Designing a minibinder against acyl-CoA thioester hydrolase YbgC

Target, YbgC: MSQVVSCDTEIRVRYAETDRMGLLHHANYAIYFEAGRTELLRSRGESYREIEDSGFFLVIVNLECKFRQPARYDDLLTLRTSVARVTHVKIVHEYKLMRDGVLLAEGTTTLACVDRDGRPQALPDTLR

Starting binder: GDYTMTINFDYDGDNVTVTMELTRDGETTEAIFRFRRGSSSEVIMDDPETDSRYRVSYDAARGLLTIRRIN

Folding the sequences together gives this model.
Amino acid sequence: MSQVVSCDTEIRVRYAETDRMGLLHHANYAIYFEAGRTELLRSRGESYREIEDSGFFLVIVNLECKFRQPARYDDLLTLRTSVARVTHVKIVHEYKLMRDGVLLAEGTTTLACVDRDGRPQALPDTLR
Amino acid sequence: GDYTMTINFDYDGDNVTVTMELTRDGETTEAIFRFRRGSSSEVIMDDPETDSRYRVSYDAARGLLTIRRIN
């Protein structure tokens, strides 16, 4: 019995995302991870907008990344995003970033849920 | 050697403190950014090692941290 759902997202590294050596800046992995988890949710027929309309607001509390090889300007990457763990209050996504099948980086994000006033609350049932 | 990054996001009312730690070959460097929820904030960050200047922004509506090189 598996609860893991995954989605592949194609990403082209843009010039402004790189340092002057042409390497993807570490902090910009956060944008790629967000794009991946957004597309994963959409592939399940849902959206963060619909969740927010219901009064649930997901905020990121942690990101971790291990870098194995650099990504460079104009690389075409595949980001594999999956749900690693869901509790009553947090959802953890796992990410693998690849170029031509070679693993460049891997990481996780942890999101927590708040209400419209910013107070902590349990995740909506639809995020299981 | 290990080459890892951790970003922690701490929320205190409308204030968001973002702590980024980068560990490479046993050496850890740290950057701390402070933003307010409900508005876009931008900070300029210089990295003299690569002669790079960045605009760091936090999109509070999406909870997204972005960095763009500006030189």

Every structure and every effect on binding described here comes from computation, not from experiment.

1. The first swap is Y3M, in the binder's first strand, where Tyr3 rests against target Phe67 and pairs with its backbone. The change leaves predicted affinity about the same, so the starting design remains the baseline. Met3 keeps both interactions and also reaches target His26, suggesting that the aromatic ring is dispensable.

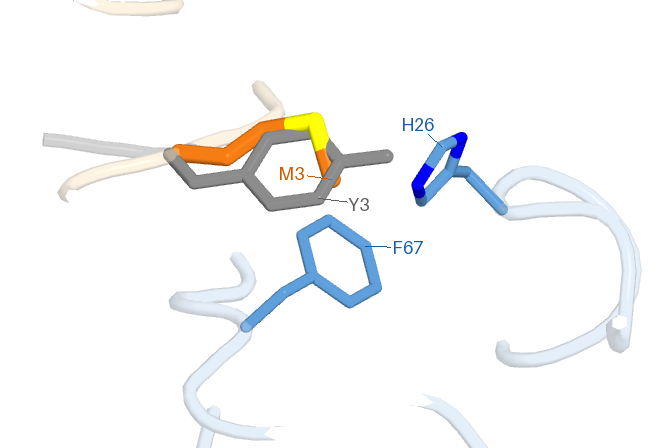
Y3M, with the old side chain in gray, the new one in orange, and target His26 and Phe67 in blue. The close-ups each come from a single predicted structure, whose polar contacts are dashed; the text goes by what most predictions agree on, which may be fewer bonds.

2. N8W replaces a first-strand asparagine that hydrogen-bonds to target Asn62. Carrying it, the binder is expected to attach about as firmly, and the baseline stays. Trp8 only grazes target Val61 and Asn62, so the lost bond probably contributes little.

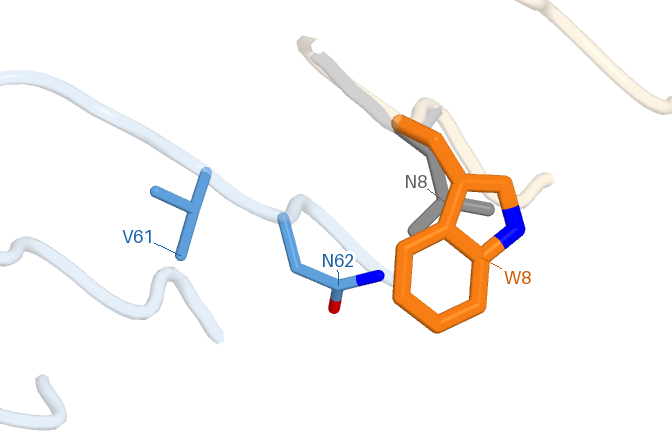
N8W beside target Val61 and Asn62.

3. I7M alters a first-strand residue that meets target Leu63 through both its side chain and a backbone hydrogen bond. According to the prediction, the binder holds the target better, and this becomes the baseline. Met7 keeps the same contacts, while binder Thr50, Arg62 and Leu64 now reach target Asp19, Glu34 and Ile60, respectively. A flexible, unbranched side chain may let the whole interface settle more closely.

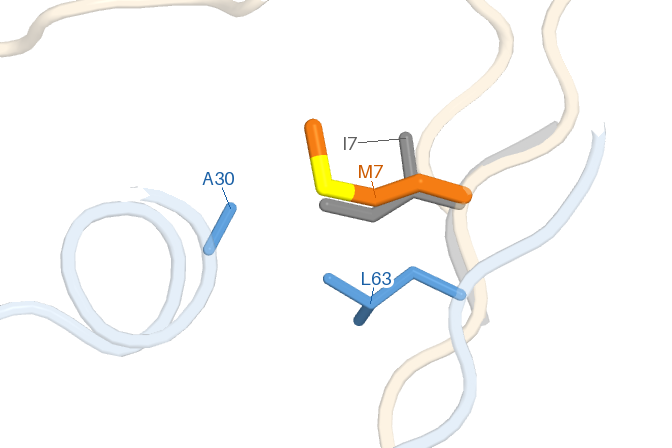
I7M with target Ala30 and Leu63.

4. This step tries M45V in the fourth strand, where Met45 just brushes target His25. Binding drops, per the model, and the swap is discarded. Val45 has no lasting target contact, and despite gains elsewhere, binder Thr50 and Tyr54 leave target Asp19. Methionine may help support that neighboring patch.

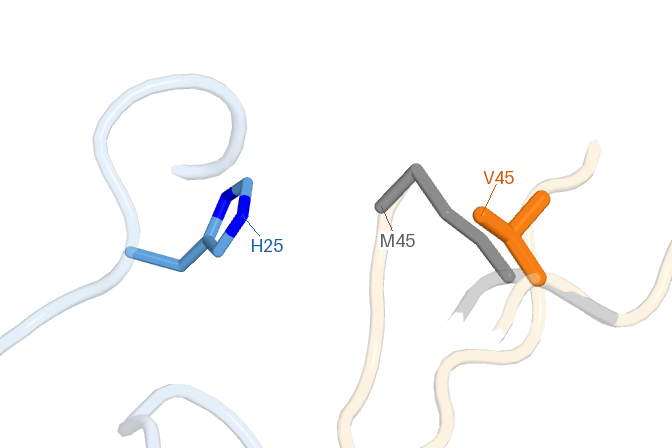
M45V near target His25.

5. Next is Y3R+L22H+S52A+L65Y. Binder Tyr3 and Leu22 lie against target Phe67 and His26, Ser52 touches target Asp19 and bonds to the backbone of target Arg20, and Leu65 skims target Ile31. This binder is predicted to be far weaker than the baseline and is dropped. Arg3 and His22 keep their partners and Tyr65 meets target Ala30, but Ala52 loses contact. The missing serine hydroxyl is a plausible cause, though no swap is isolated.

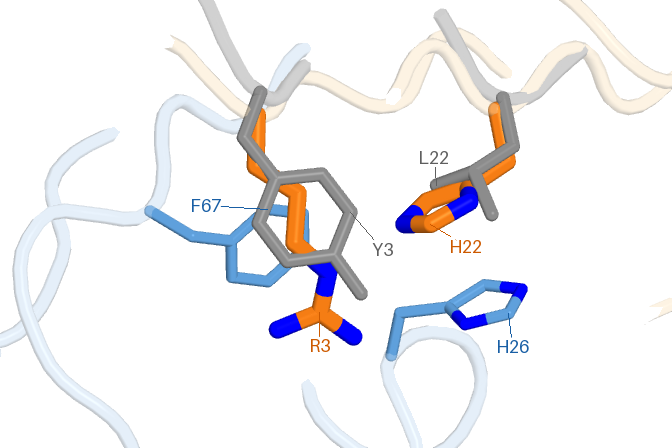
Y3R+L22H with target His26 and Phe67.

6. M5L+T50L+T66V+R69Y comes next. Binder Met5 sits against target His26 and Phe67, Thr50 against target Asp19, and Thr66 lightly against target Asn28 and Ile31. Binder Arg69 hydrogen-bonds to the target backbone at Tyr15, Ala16, Thr18 and Asp19. Modeling suggests a large loss of affinity, so the baseline stands. Leu5 preserves its contacts, Leu50 and Val66 disengage, and Tyr69 merely grazes target Thr18. Losing the arginine's bonds likely contributes, although the other swaps may too.

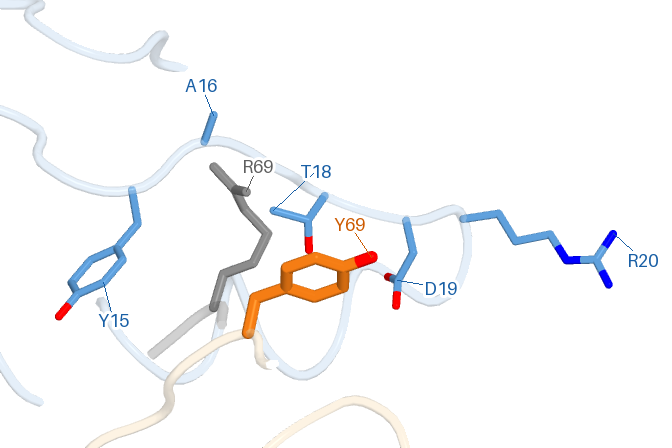
R69Y with target Tyr15, Ala16, Thr18, Asp19 and Arg20.

7. Y3N+L64R+R68Y+R69Q again alters binder Tyr3, on target Phe67, and the backbone-binding Arg69. It also replaces Leu64, which touches target Ile31, Glu34 and Ile60, and Arg68, which touches target Ala16. Together the changes decrease computed affinity and are not kept. Arg64 forms a salt bridge with target Glu34, but Asn3 retains only backbone pairing, Tyr68 loses contact, and Gln69 just brushes target His25. The new charge pair apparently cannot offset these losses.

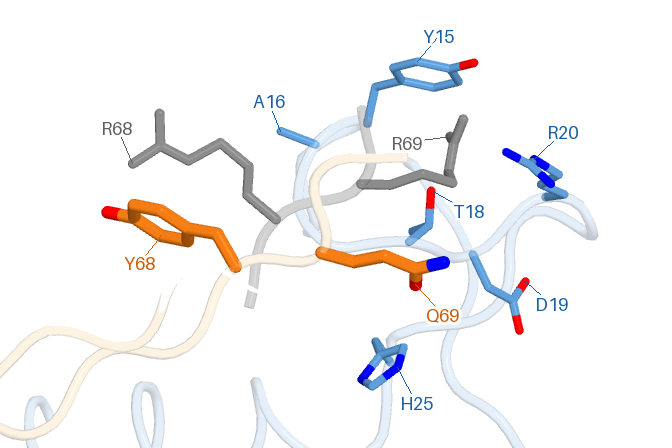
R69Q+R68Y with target Tyr15, Ala16, Thr18, Asp19, Arg20 and His25.

8. T4F+Y11L+R62Y+R69K replaces binder Arg69 along with Thr4, which touches target Lys66, and Arg62, salt-bridged to target Glu34. Binder Tyr11 lies on target Val59 and bonds to the backbone of target Ile60. Carrying these swaps, the binder is expected to attach much less firmly, and they are discarded. Phe4 keeps its contact, but Leu11 loses the hydrogen bond and Tyr62 the salt bridge. Lys69 bonds only to target Ala16 and Asp19, hinting that positive charge alone cannot replace arginine's branched set of hydrogen-bond donors.

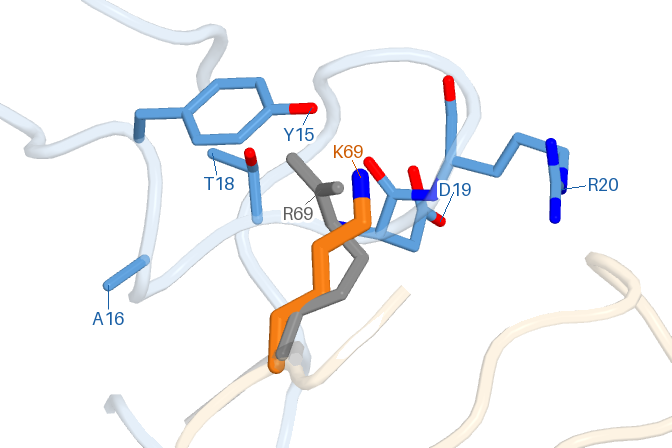
R69K with target Tyr15, Ala16, Thr18, Asp19 and Arg20.

9. R69I changes only the arginine that lies along the target from Tyr15 to Arg20. The prediction makes this binder worse at holding the target, so Arg69 stays. Ile69 still touches target Asp19 and Arg20 but forms no hydrogen bonds, and binder Ser52 loses its own. This single swap supports the view that the position needs polar bonding as well as bulk.

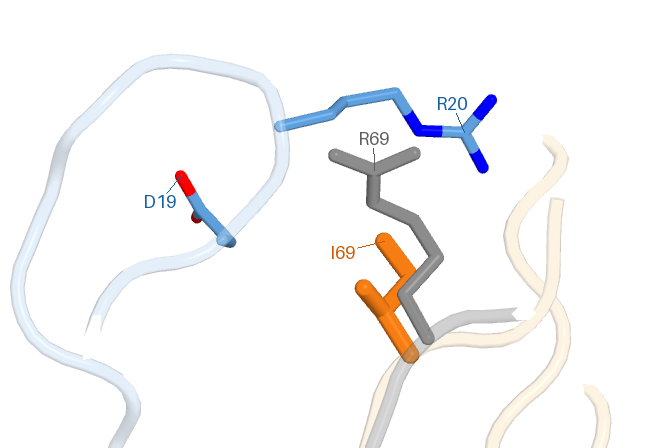
R69I with target Asp19 and Arg20, the old binder overlaid on the new pose.

10. This step tries L22T in the second strand, where Leu22 leans on target His26. Modeled binding holds roughly steady, and the baseline is unchanged. Thr22 hydrogen-bonds to the same histidine, apparently an even trade for the nonpolar contact.

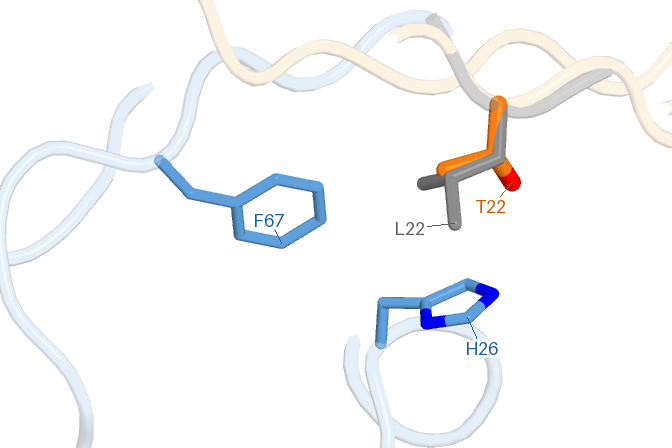
L22T with target His26 and Phe67.

11. T4I+M7H+F9A+R68Q mostly concerns the first strand: binder Thr4 touches target Lys66, Met7 target Leu63, and Phe9 target Ile60 and Val61. Binder Arg68 meets target Ala16. The result is a far weaker predicted binder than the baseline, and it is dropped. The binder shifts position, and although Ile4 adds target Glu64, Gln68 disengages. His7 and Ala9 keep their backbone pairing but lose side-chain packing, suggesting that pairing alone is insufficient, though the effects cannot be separated.

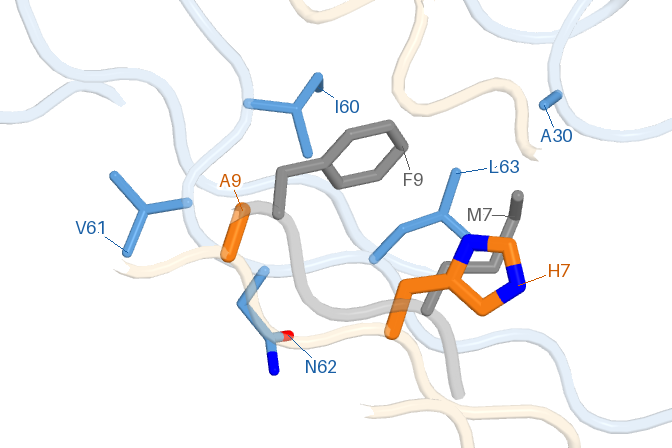
M7H+F9A with target Ala30, Ile60, Val61, Asn62 and Leu63.

12. Y3A+N8E+R37Q+D51A changes binder Tyr3 and Asn8, partners of target Phe67 and Asn62, plus binder Arg37, which has no stable contact, and Asp51, which skims target Arg20. Modeling suggests that the binder loses affinity, so the baseline stays. Contacts at the swapped positions persist and do not explain the result. Elsewhere, binder Leu64 leaves target Ile31 and Ile67 leaves target His25.

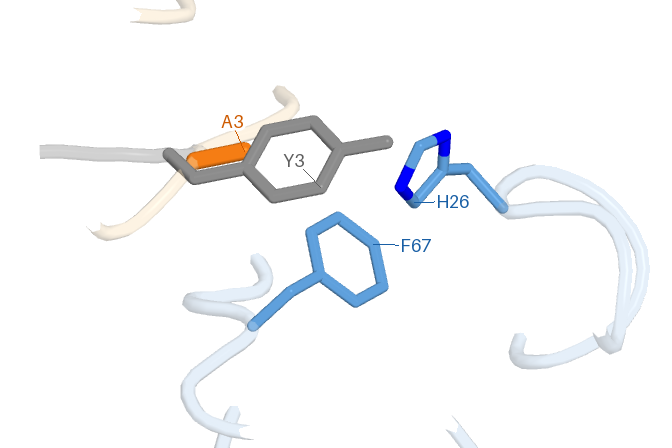
Y3A with target His26 and Phe67.

13. M5V shortens a first-strand residue that nestles against target His26 and Phe67 and pairs with the backbone of target Cys65. The change decreases predicted affinity and is not kept. Val5 has the same partners, but neighboring Thr4 comes off target Lys66. A short, branched side chain may fill the space beside the target's rings less well.

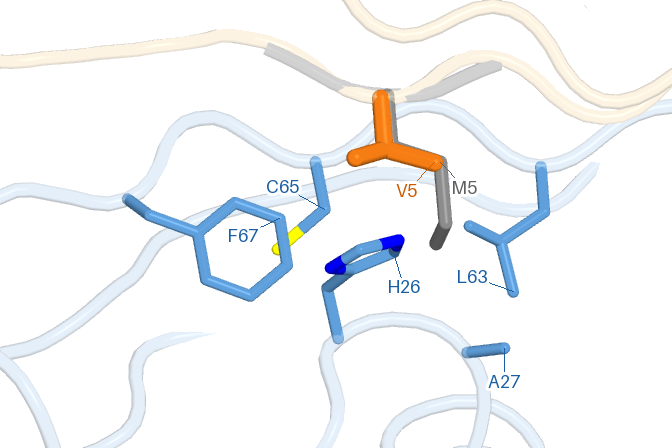
M5V with target His26, Ala27, Leu63, Cys65 and Phe67.

14. In D2E+Y54F+R62T+I67V, binder Asp2 starts without a lasting contact, Tyr54 touches target Asp19 and His25, and Arg62 pairs with target Glu34. Binder Ile67 meets target His25, Ala27 and Asn28. Carrying these swaps, the binder is expected to attach more firmly, and all enter the baseline. Glu2 forms salt bridges with target Lys66 and Arg68, and Phe54 keeps the tyrosine's partners. Val67 gives up target Ala27, and Thr62 only grazes target Glu34. Glutamate's longer reach could explain the gain, but it is not tested alone.

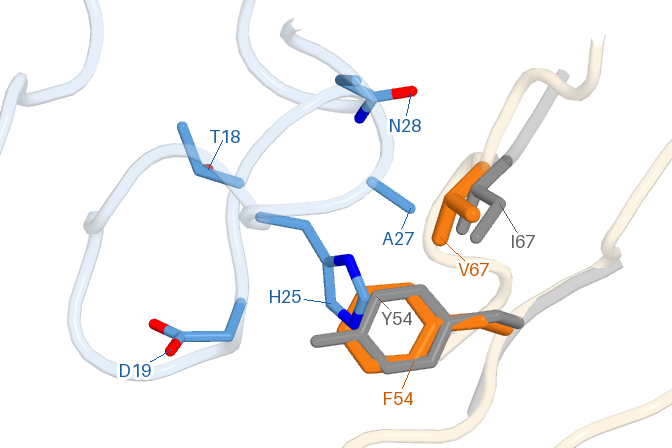
I67V+Y54F with target Thr18, Asp19, His25, Ala27 and Asn28.

15. S52Y replaces the fifth-strand serine that touches target Asp19 and bonds to the backbone of target Arg20. According to the prediction, the binder becomes far worse at holding the target, so Ser52 stays. Tyr52 finds no stable contact, and binder Thr50 leaves target Asp19 and Met21. Since alanine also loses contact here, the site probably favors a hydroxyl on a short side chain.

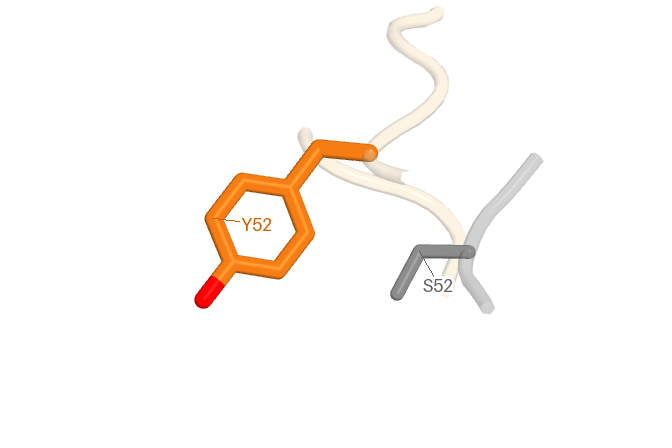
S52Y, the old binder overlaid on the new pose, with no target residue near enough to draw.

16. This step tries L22V, trimming the leucine beside target His26. Binding stays about level, per the model, and the baseline keeps Leu22. Val22 still touches the histidine, now joined by binder Tyr3 and Met20. As with threonine, a smaller side chain seems tolerated.

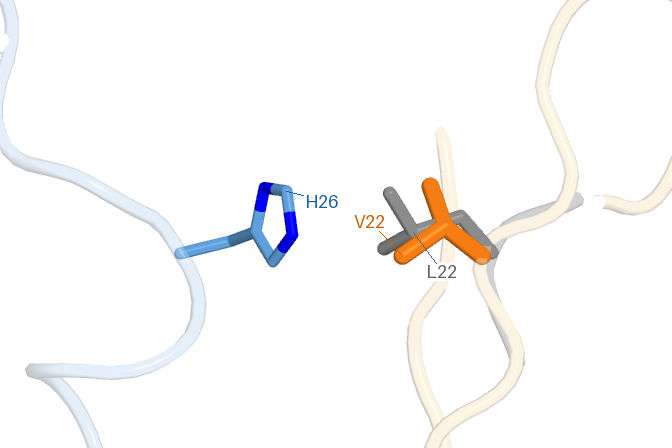
L22V beside target His26.

17. R68E reverses the charge of a sixth-strand residue resting on target Ala16. The binder is predicted to be comparable to the baseline, which is retained. Glu68 keeps that contact, so charge appears to matter little here.

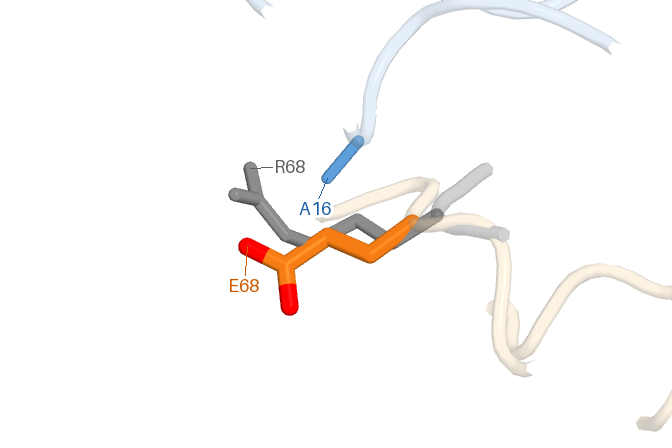
R68E beside target Ala16.

The best design comes from step 14 and carries D2E+I7M+Y54F+R62T+I67V. It is predicted to bind far better than the start, with a confidently modeled interface.

Final binder: GEYTMTMNFDYDGDNVTVTMELTRDGETTEAIFRFRRGSSSEVIMDDPETDSRFRVSYDAATGLLTVRRIN

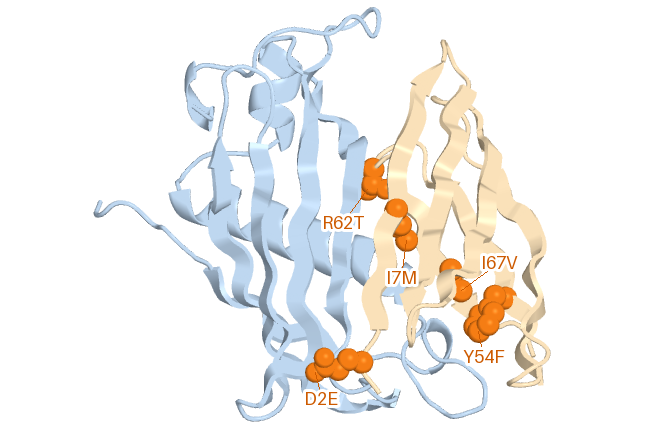
The final complex, with the target in pale blue, the binder in pale orange, and side chains that differ from the start as orange spheres.

The predictions favor a binder whose first strand pairs with the target backbone at Val61, Leu63, Cys65 and Phe67 and covers the adjoining surface with sizable nonpolar side chains. Methionine is preferred to valine at binder position 5 and to isoleucine at 7. Binder Phe9 and Tyr11 also look worth keeping, though they are changed only in combinations.

Along the target stretch from Tyr15 to Arg20, the predictions favor side chains that hydrogen-bond to the backbone: a long arginine at binder position 69 and a small serine at 52, perhaps supported by Met45. Binder Glu2, facing target Lys66 and Arg68, is favored as a set with Phe54, Thr62 and Val67.

Binder positions 3, 8, 22 and 68 tolerate the single swaps tried, without a clear predicted gain. The changes to avoid, on these predictions, are replacing Arg69, putting a bulky ring at 52, and shortening Met5 or Met45 to valine.